# Recognition of tubulin-specific chaperone A by a helical minibinder

The target was tubulin-specific chaperone A from Palpitomonas bilix: MADALRAIKIQTKACQRYKKEIAYYKKEEEQQRSKIAKLQESGADGHDIDKQKEVLEETLQMIPECKNLLEQAVHELESLVAQHSDDEKIKESEELTAANELLEELRA

The starting design was an 84-residue minibinder: SKIRKEAKKLLKKVEKALKKVEKAAKERGASKKIARILTRIEMKVEKAIKALDAVRSDEGIEDVMDDAIIVLQEIRFLSKKVNQ

This is the structural model for those sequences.
């Protein structure tokens, strides 16, 4: 019972953090693309441009990884919600309410 | 405090799990992507250890423990990838 509420809380927290991490990497991608464009416009050395493209590629690789972590955390959260949906103490809990709000937001 | 001792115990478990997946990755010739994921997890573990040292309240300690559990799940997910 208490373990179920904590598990729901933790998986909700994980989903929220992975969502934030994805946004972080997308903002990093935007900034890195802008930097590359500025270097290209200024006629910068091709070696310098290639180094910045490597940085961009590393950022781009992290986005799918965070999305995989989010998908797994969502799956775990959905399983916990379904497993405990009929429990009177859980269906009225703040943890379940937050979980359902988050899941609805992520599906939209 | 008792909850602080439990948090330290949990972080040691996380550190042991991290070392195990690092060893497995080395043995399998981990890709650049796997190495970057490992580095990010290492940073999260170090951040959790520092947060535990700074936190004064039981509520704050519980938050660190929640974070540690999330990191442990990330380690377990990575371990599956490494061992595939």
């Amino acid at each position: 019972m208490a373990d179920a509420l904590r598990a729901i809380k933790i998986q909700t927290k994980a989903c929220q953090r992975y969502k934030k991490e994805i946004a972080y990497y997308k903002k990093e991608e935007e900034q890195q693309r802008s930097k590359i464009a500025k270097l290209q416009e200024s006629g910068a050395d091709g070696h310098d441009i290639d180094k910045q493209k490597e940085v961009l590629e590393e950022t781009l690789q992290m986005i799918p990884e965070c999305k995989n972590l989010l998908e797994q955390a969502v799956h775990e959260l959905e399983s916990l919600v379904a497993q405990h949906s009929d429990d009177e103490k859980i269906k009225e809990s703040e943890e379940l309410t937050a979980a359902n709000e988050l899941l609805e937001e992520l599906r939209a | 405090s008792k909850i602080r001792k439990e948090a330290k115990k949990l972080l040691k478990k996380v550190e042991k799990a991290l070392k195990k997946v690092e060893k497995a990755a080395k043995e399998r010739g981990a890709s650049k992507k796997i190495a970057r994921i490992l580095t990010r997890i290492e940073m999260k573990v170090e951040k959790a250890i520092k947060a535990l040292d700074a936190v004064r309240s039981d509520e704050g300690i519980e938050d660190v423990m929640d974070d540690a559990i999330i990191v442990l799940q990330e380690i377990r997910f990575l371990s599956k990838k490494v061992n595939q």

The site lay on the target's helices. At one end, the basic residues R6, K9, K13 and R17 flanked the nonpolar I10 and A14. Beyond Y18 and L69 came an acidic region, where E21, E58 and E65 surrounded Y25 and M62. The binder's third helix crossed the basic end and the middle of the site, while its second helix faced the acidic region.

All structures and outcomes described here were predicted by computation, and none was measured. Each mutant was made from the best design so far and compared with it.

## 1. D66W

Binder D66, on the third helix, formed salt bridges with target R6, K9 and K13 and lay against I10 and K13. Replacing it with tryptophan was computed to be strongly unfavorable. The indole touched K9, I10 and K13 but made no salt bridges, and binder R36 lost its hold on target E58. A bulky ring probably fitted poorly among these basic side chains.

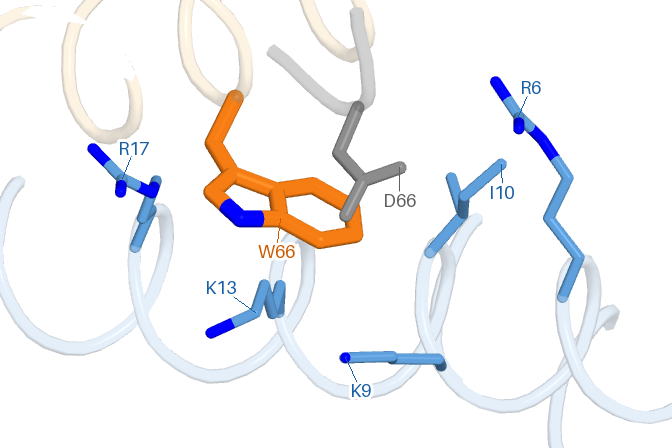
D66W beside target R6, K9, I10 and K13, with the old side chain gray, the new one orange and the target's residues blue. Each close-up shows one of several predicted models, with close polar atoms joined by dashes; the text goes by what most predictions agree on, which may be fewer bonds.

## 2. D66R

The same aspartate, with its three salt bridges, was changed to arginine. This was expected to hurt badly. The arginine touched target K13 and A14 and came close to the like charge of R17. The binder shifted, losing the salt bridges from its K44 and D67 to target E21 and K13. Repulsion from the basic patch was the likely cause.

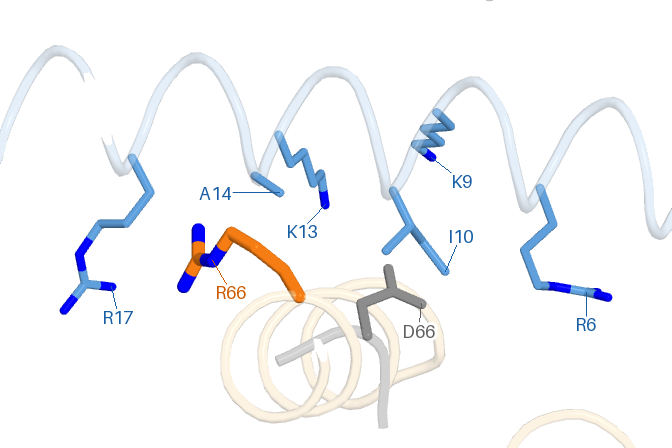
D66R with target R6, K9, K13, A14 and R17.

## 3. K44Y

On the second helix, binder K44 paired with target E21. Tyrosine in its place was computed to be very unfavorable. It hydrogen-bonded to E21 and rested against R17, but the charge pair was gone, as was the bridge from binder D67 to R17. A neutral ring seemed a poor substitute for a flexible cation here.

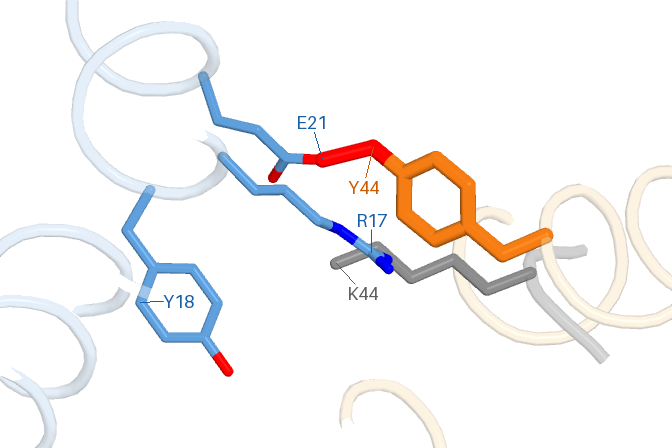
K44Y with target R17, Y18 and E21.

## 4. R36T

Binder R36, also on the second helix, lay against target E58 and M62 and formed a salt bridge with E58. The change to threonine was expected to help, and this mutant became the best design so far. Threonine kept both packing contacts without the salt bridge, and binder R40 gained contact with M62. The shorter side chain may have let the helix settle more comfortably.

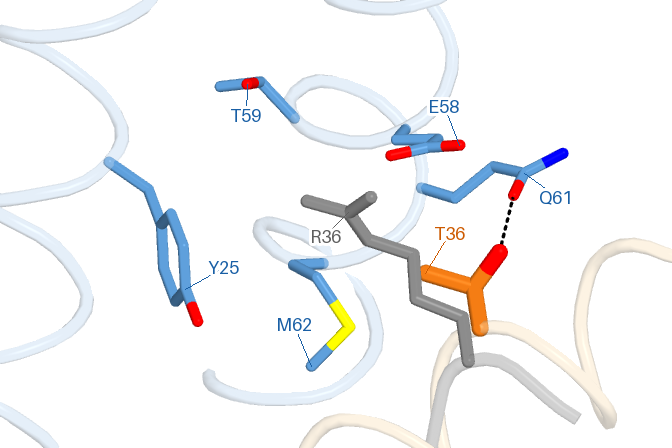
R36T with target E58, Q61 and M62.

## 5. E74I and F77W

In the middle of the site, binder E74 hydrogen-bonded to target Y18 and touched Y18 and L69, while F77 spread over E65, N68, L69 and Q72. Together, isoleucine at 74 and tryptophan at 77 were computed to be highly unfavorable. Isoleucine kept the packing but could not make the hydrogen bond, and tryptophan reached only E65 and L69. Either the lost bond or the larger ring could have been responsible.

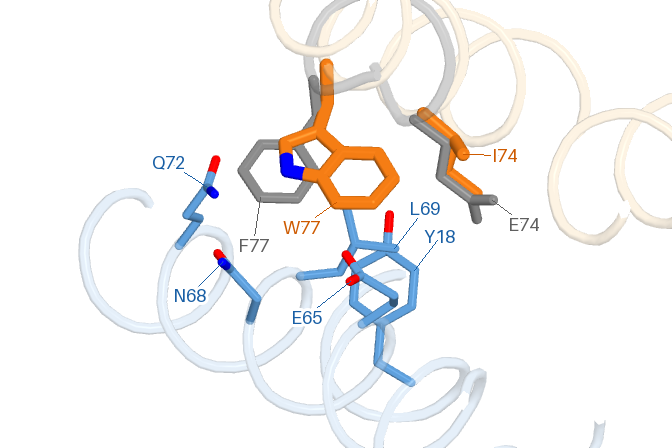
E74I and F77W with target Y18, E65, N68, L69 and Q72.

## 6. M65E and D66Y

Binder M65 only grazed target R6, whereas D66 now bridged to R6 and K9 and touched I10. Changing them to glutamate and tyrosine, respectively, was expected to hurt. The glutamate formed a salt bridge with R6, and the tyrosine lay against R6, K9, I10 and K13, but binder I70 lost contact with I10. The result resembled D66W in suggesting trouble with a ring at 66, although the two mutations were not separated.

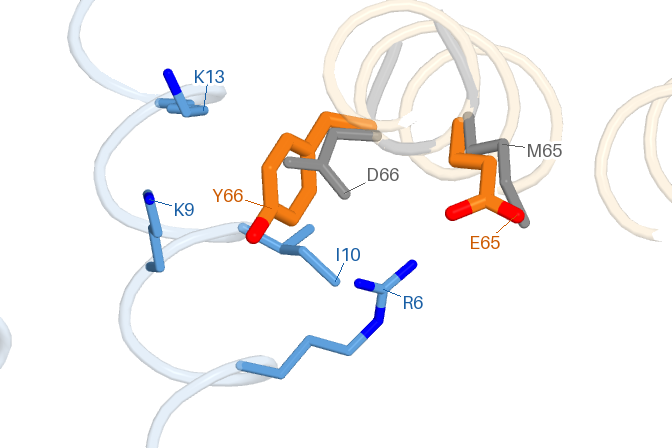
M65E and D66Y with target R6, K9, I10 and K13.

## 7. F77R and K81R

Binder F77 covered target L69 and its neighbors, and K81, a turn farther along, paired with target E65. Making both arginine was computed to be about neutral, and the pair was not retained. R81 kept the bridge to E65, while R77 hydrogen-bonded to target Q72 and bridged to E76. These polar contacts may have offset the loss of aromatic packing.

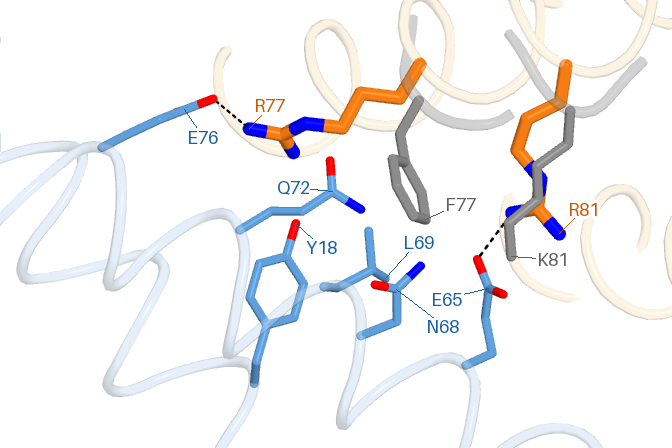
F77R and K81R with target E65, L69, Q72 and E76.

## 8. I70L

Binder I70 sat against target I10, A14 and K13. Its isomer leucine was computed to be unfavorable. Leucine still touched I10 and A14 but no longer K13. Since size and hydrophobicity hardly changed, the patch appeared to prefer the shape of isoleucine, which branches closer to the backbone.

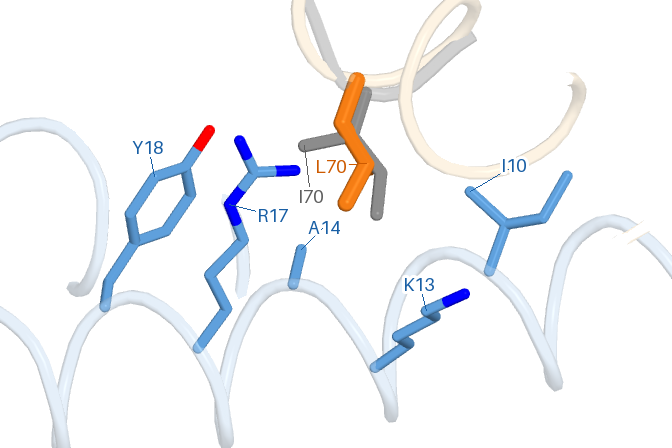
I70L with target I10, K13 and A14.

## 9. D66E and K81Q

Binder D66 bridged to target R6 and K9, and K81 to target E65. Glutamate at 66 with glutamine at 81 was expected to help, and both were carried forward with R36T in the best design so far. E66 lay along K9 and I10 and bridged to K9 and K13, while binder E62 took up R6. Q81 held E65 through a hydrogen bond. The longer acid may have engaged the basic patch better, but neither mutation could be credited alone.

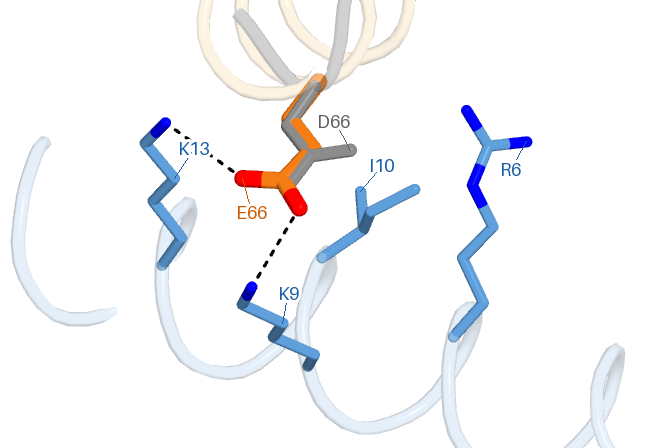
D66E with target R6, K9, I10 and K13.

## 10. I49F and D67N

Binder I49 had no consistent contact with the target, while D67 bridged to target K13 and R17. Phenylalanine at 49 and asparagine at 67 were expected to make little difference and were not kept. F49 also stayed clear of the target. N67 hydrogen-bonded to both former partners, and binder D63 gained a bridge to K13, which perhaps compensated for the missing charge.

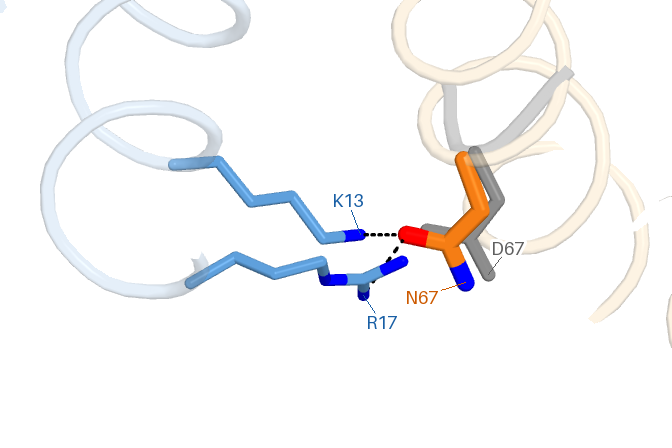
D67N with target K13 and R17.

## 11. F77H

The ring of binder F77, resting on target E65, N68, L69 and Q72, was exchanged for histidine. The computed effect was negligible, so phenylalanine stayed. Histidine touched L69 and hydrogen-bonded to E65. As with arginine, a polar interaction seemed able to replace some of the packing.

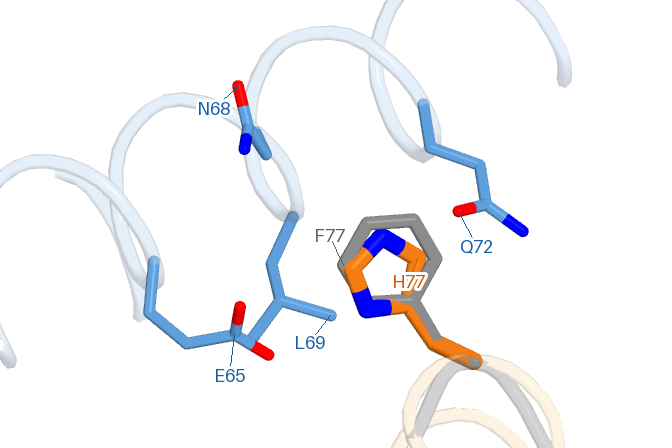
F77H with target E65, N68, L69 and Q72.

## 12. I69E

Binder I69 touched target I10. Glutamate there was expected neither to help nor to hurt, and it was not adopted. It still reached I10, although binder I70 lost that contact. Position 69 probably lay near enough to the edge of the nonpolar patch to accept a charge.

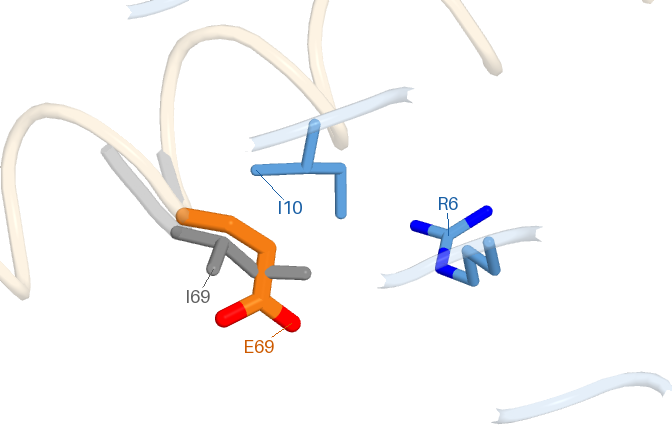
I69E with target R6 and I10.

## 13. Q73M

Binder Q73 made a hydrogen bond to target Q11. Methionine was computed to be roughly equivalent, and glutamine was kept. The new side chain only brushed I10, Q11 and A14, and binder E74 came near the like charge of target E21. The hydrogen bond apparently contributed little.

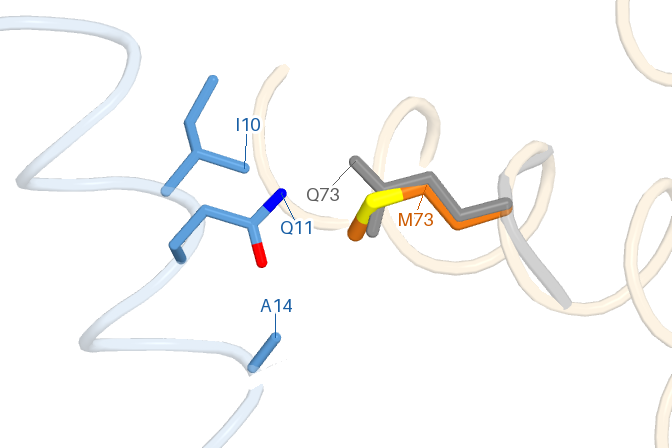
Q73M with target I10, Q11 and A14.

## 14. T36R and I37K

Binder T36 touched target E58 and M62 and, in this design, hydrogen-bonded to Q61, while I37 rested on target E65. Restoring arginine at 36 and placing lysine at 37 was computed to be unfavorable. Both kept the existing contacts, yet neither formed a salt bridge, and binder F77 lost touch with E65 and N68. The result agreed with a preference for threonine at 36, though the lysine may have shared the cost.

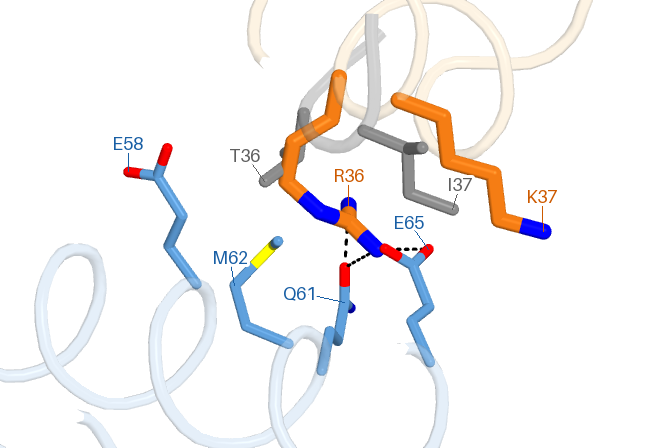
T36R and I37K with target E58, Q61, M62 and E65.

## 15. R40L and E62R

Binder R40 hydrogen-bonded to target Y25, bridged to E58 and touched M62. At the other end of the site, binder E62 paired with target R6. Leucine at 40 combined with arginine at 62 was expected to hurt. Leucine kept only the M62 contact, R62 found no lasting partner, and binder T36 lost Q61 and M62. Removing a charge pair at each end plausibly explained the effect, in unknown proportions.

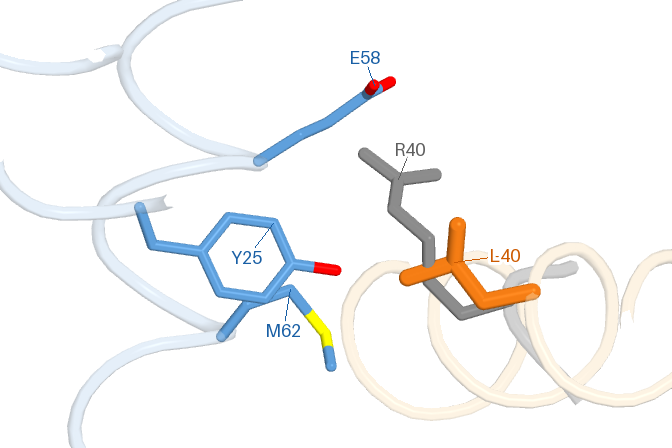
R40L with target Y25, E58 and M62.

## 16. E66M

Binder E66 bridged to target K9 and K13 and lay along K9 and I10. With methionine, the computed outcome barely moved, and glutamate remained. Methionine preserved the packing without either salt bridge. Negative charge was therefore apparently dispensable, provided the replacement was slender and uncharged, unlike the earlier rings and arginine.

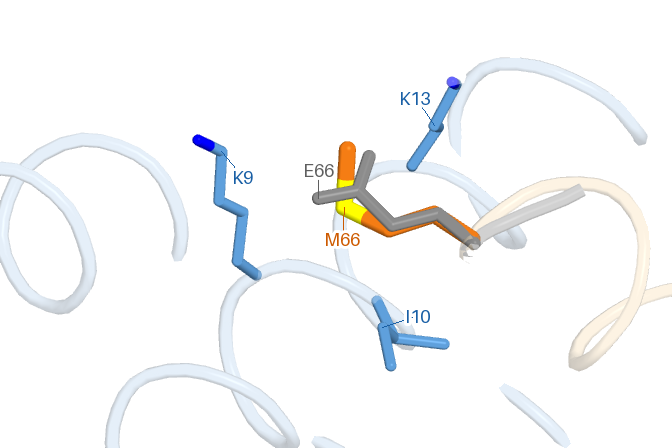
E66M with target K9, I10 and K13.

## 17. K33P

Binder K33, near the start of the second helix, made only glancing contact with target Q61. Proline was expected to hurt severely. It pressed against Q61 and E65, but binder T36 lost E58 and Q61, and R40 lost M62. Proline restricts the backbone and lacks an amide hydrogen, so it may have altered how this end of the helix met the target.

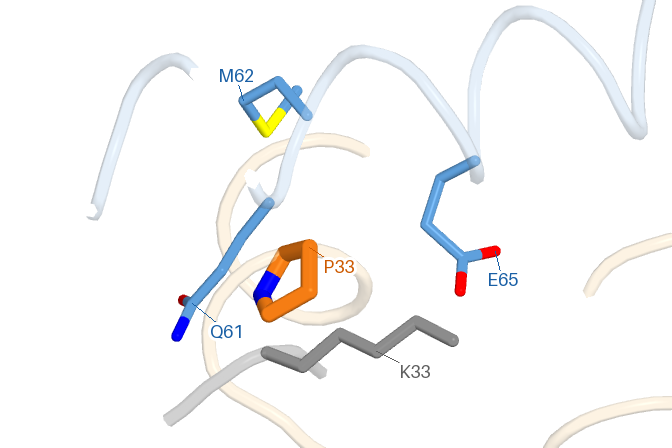
K33P with target Q61, M62 and E65.

## 18. K44Y

Binder K44 still paired with target E21, and tyrosine was now tried alongside T36, E66 and Q81. It was computed to be strongly unfavorable. As before, it touched R17 and hydrogen-bonded to E21, and this time binder T36 lost its bond to Q61. The same result in two backgrounds pointed to a local cause, either the lost charge pair or the bulk of the ring.

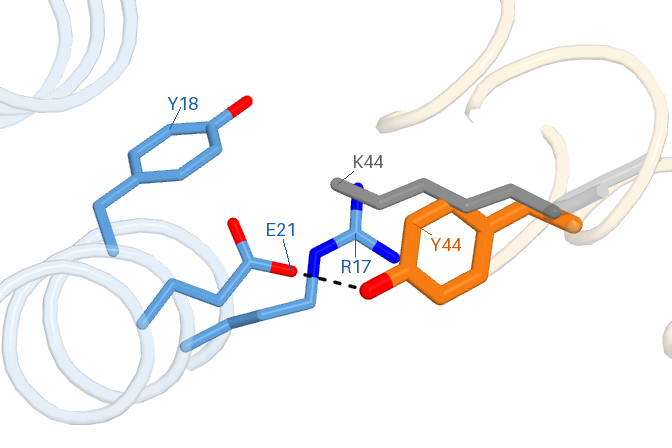
K44Y with target R17, Y18 and E21.

## 19. K44N and I70D

Binder K44, the partner of target E21, became asparagine, and I70, which rested on target I10, K13 and A14, became aspartate. The pair was expected to do great harm. No reliable arrangement of the complex emerged, so new contacts could not be assigned. Losing a salt bridge while putting a charge against a nonpolar patch was a plausible cause, but the two effects could not be separated.

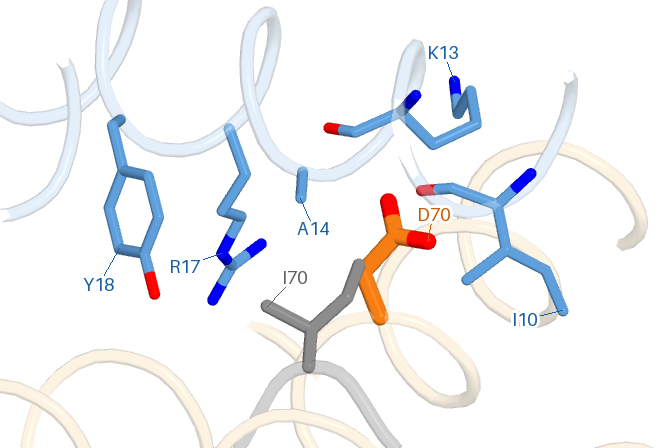
I70D with target I10, K13, A14 and R17.

## What the target wants from a binder

The best design overall was mutant 9, which carried R36T, D66E and K81Q: SKIRKEAKKLLKKVEKALKKVEKAAKERGASKKIATILTRIEMKVEKAIKALDAVRSDEGIEDVMEDAIIVLQEIRFLSKQVNQ

Its interface was modelled with confidence, and it was predicted to bind better than the starting design.

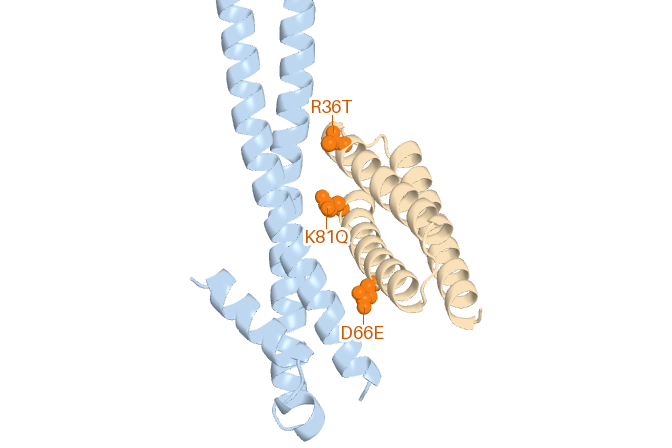
The final complex, with the target pale blue, the binder pale orange and the side chains that differ from the start as orange spheres.

The predictions favored lysine at binder position 44, opposite target E21, and isoleucine at 70, against target I10, K13 and A14. Every mutant that altered either fared worse. At 36, compact threonine was preferred to arginine beside target E58 and M62. Position 66 suited an acid or a slender neutral chain along target K9 and I10, and the best design paired glutamate there with glutamine at 81, facing target E65.

Binder R40 against target Y25 and E58, E62 against R6, and E74 against Y18 also looked worth keeping, although each was changed only alongside another residue. There was more freedom at binder 67, 69, 73 and 77, where suitable substitutions left the computed outcome about the same.

The predictions argued against large rings at 44 and 66, positive charge at 66 and proline at 33. Overall, they favored a binder that met the target's basic end with acids and its acidic region with well-placed bases, with a closely fitting nonpolar side chain over target I10 and A14.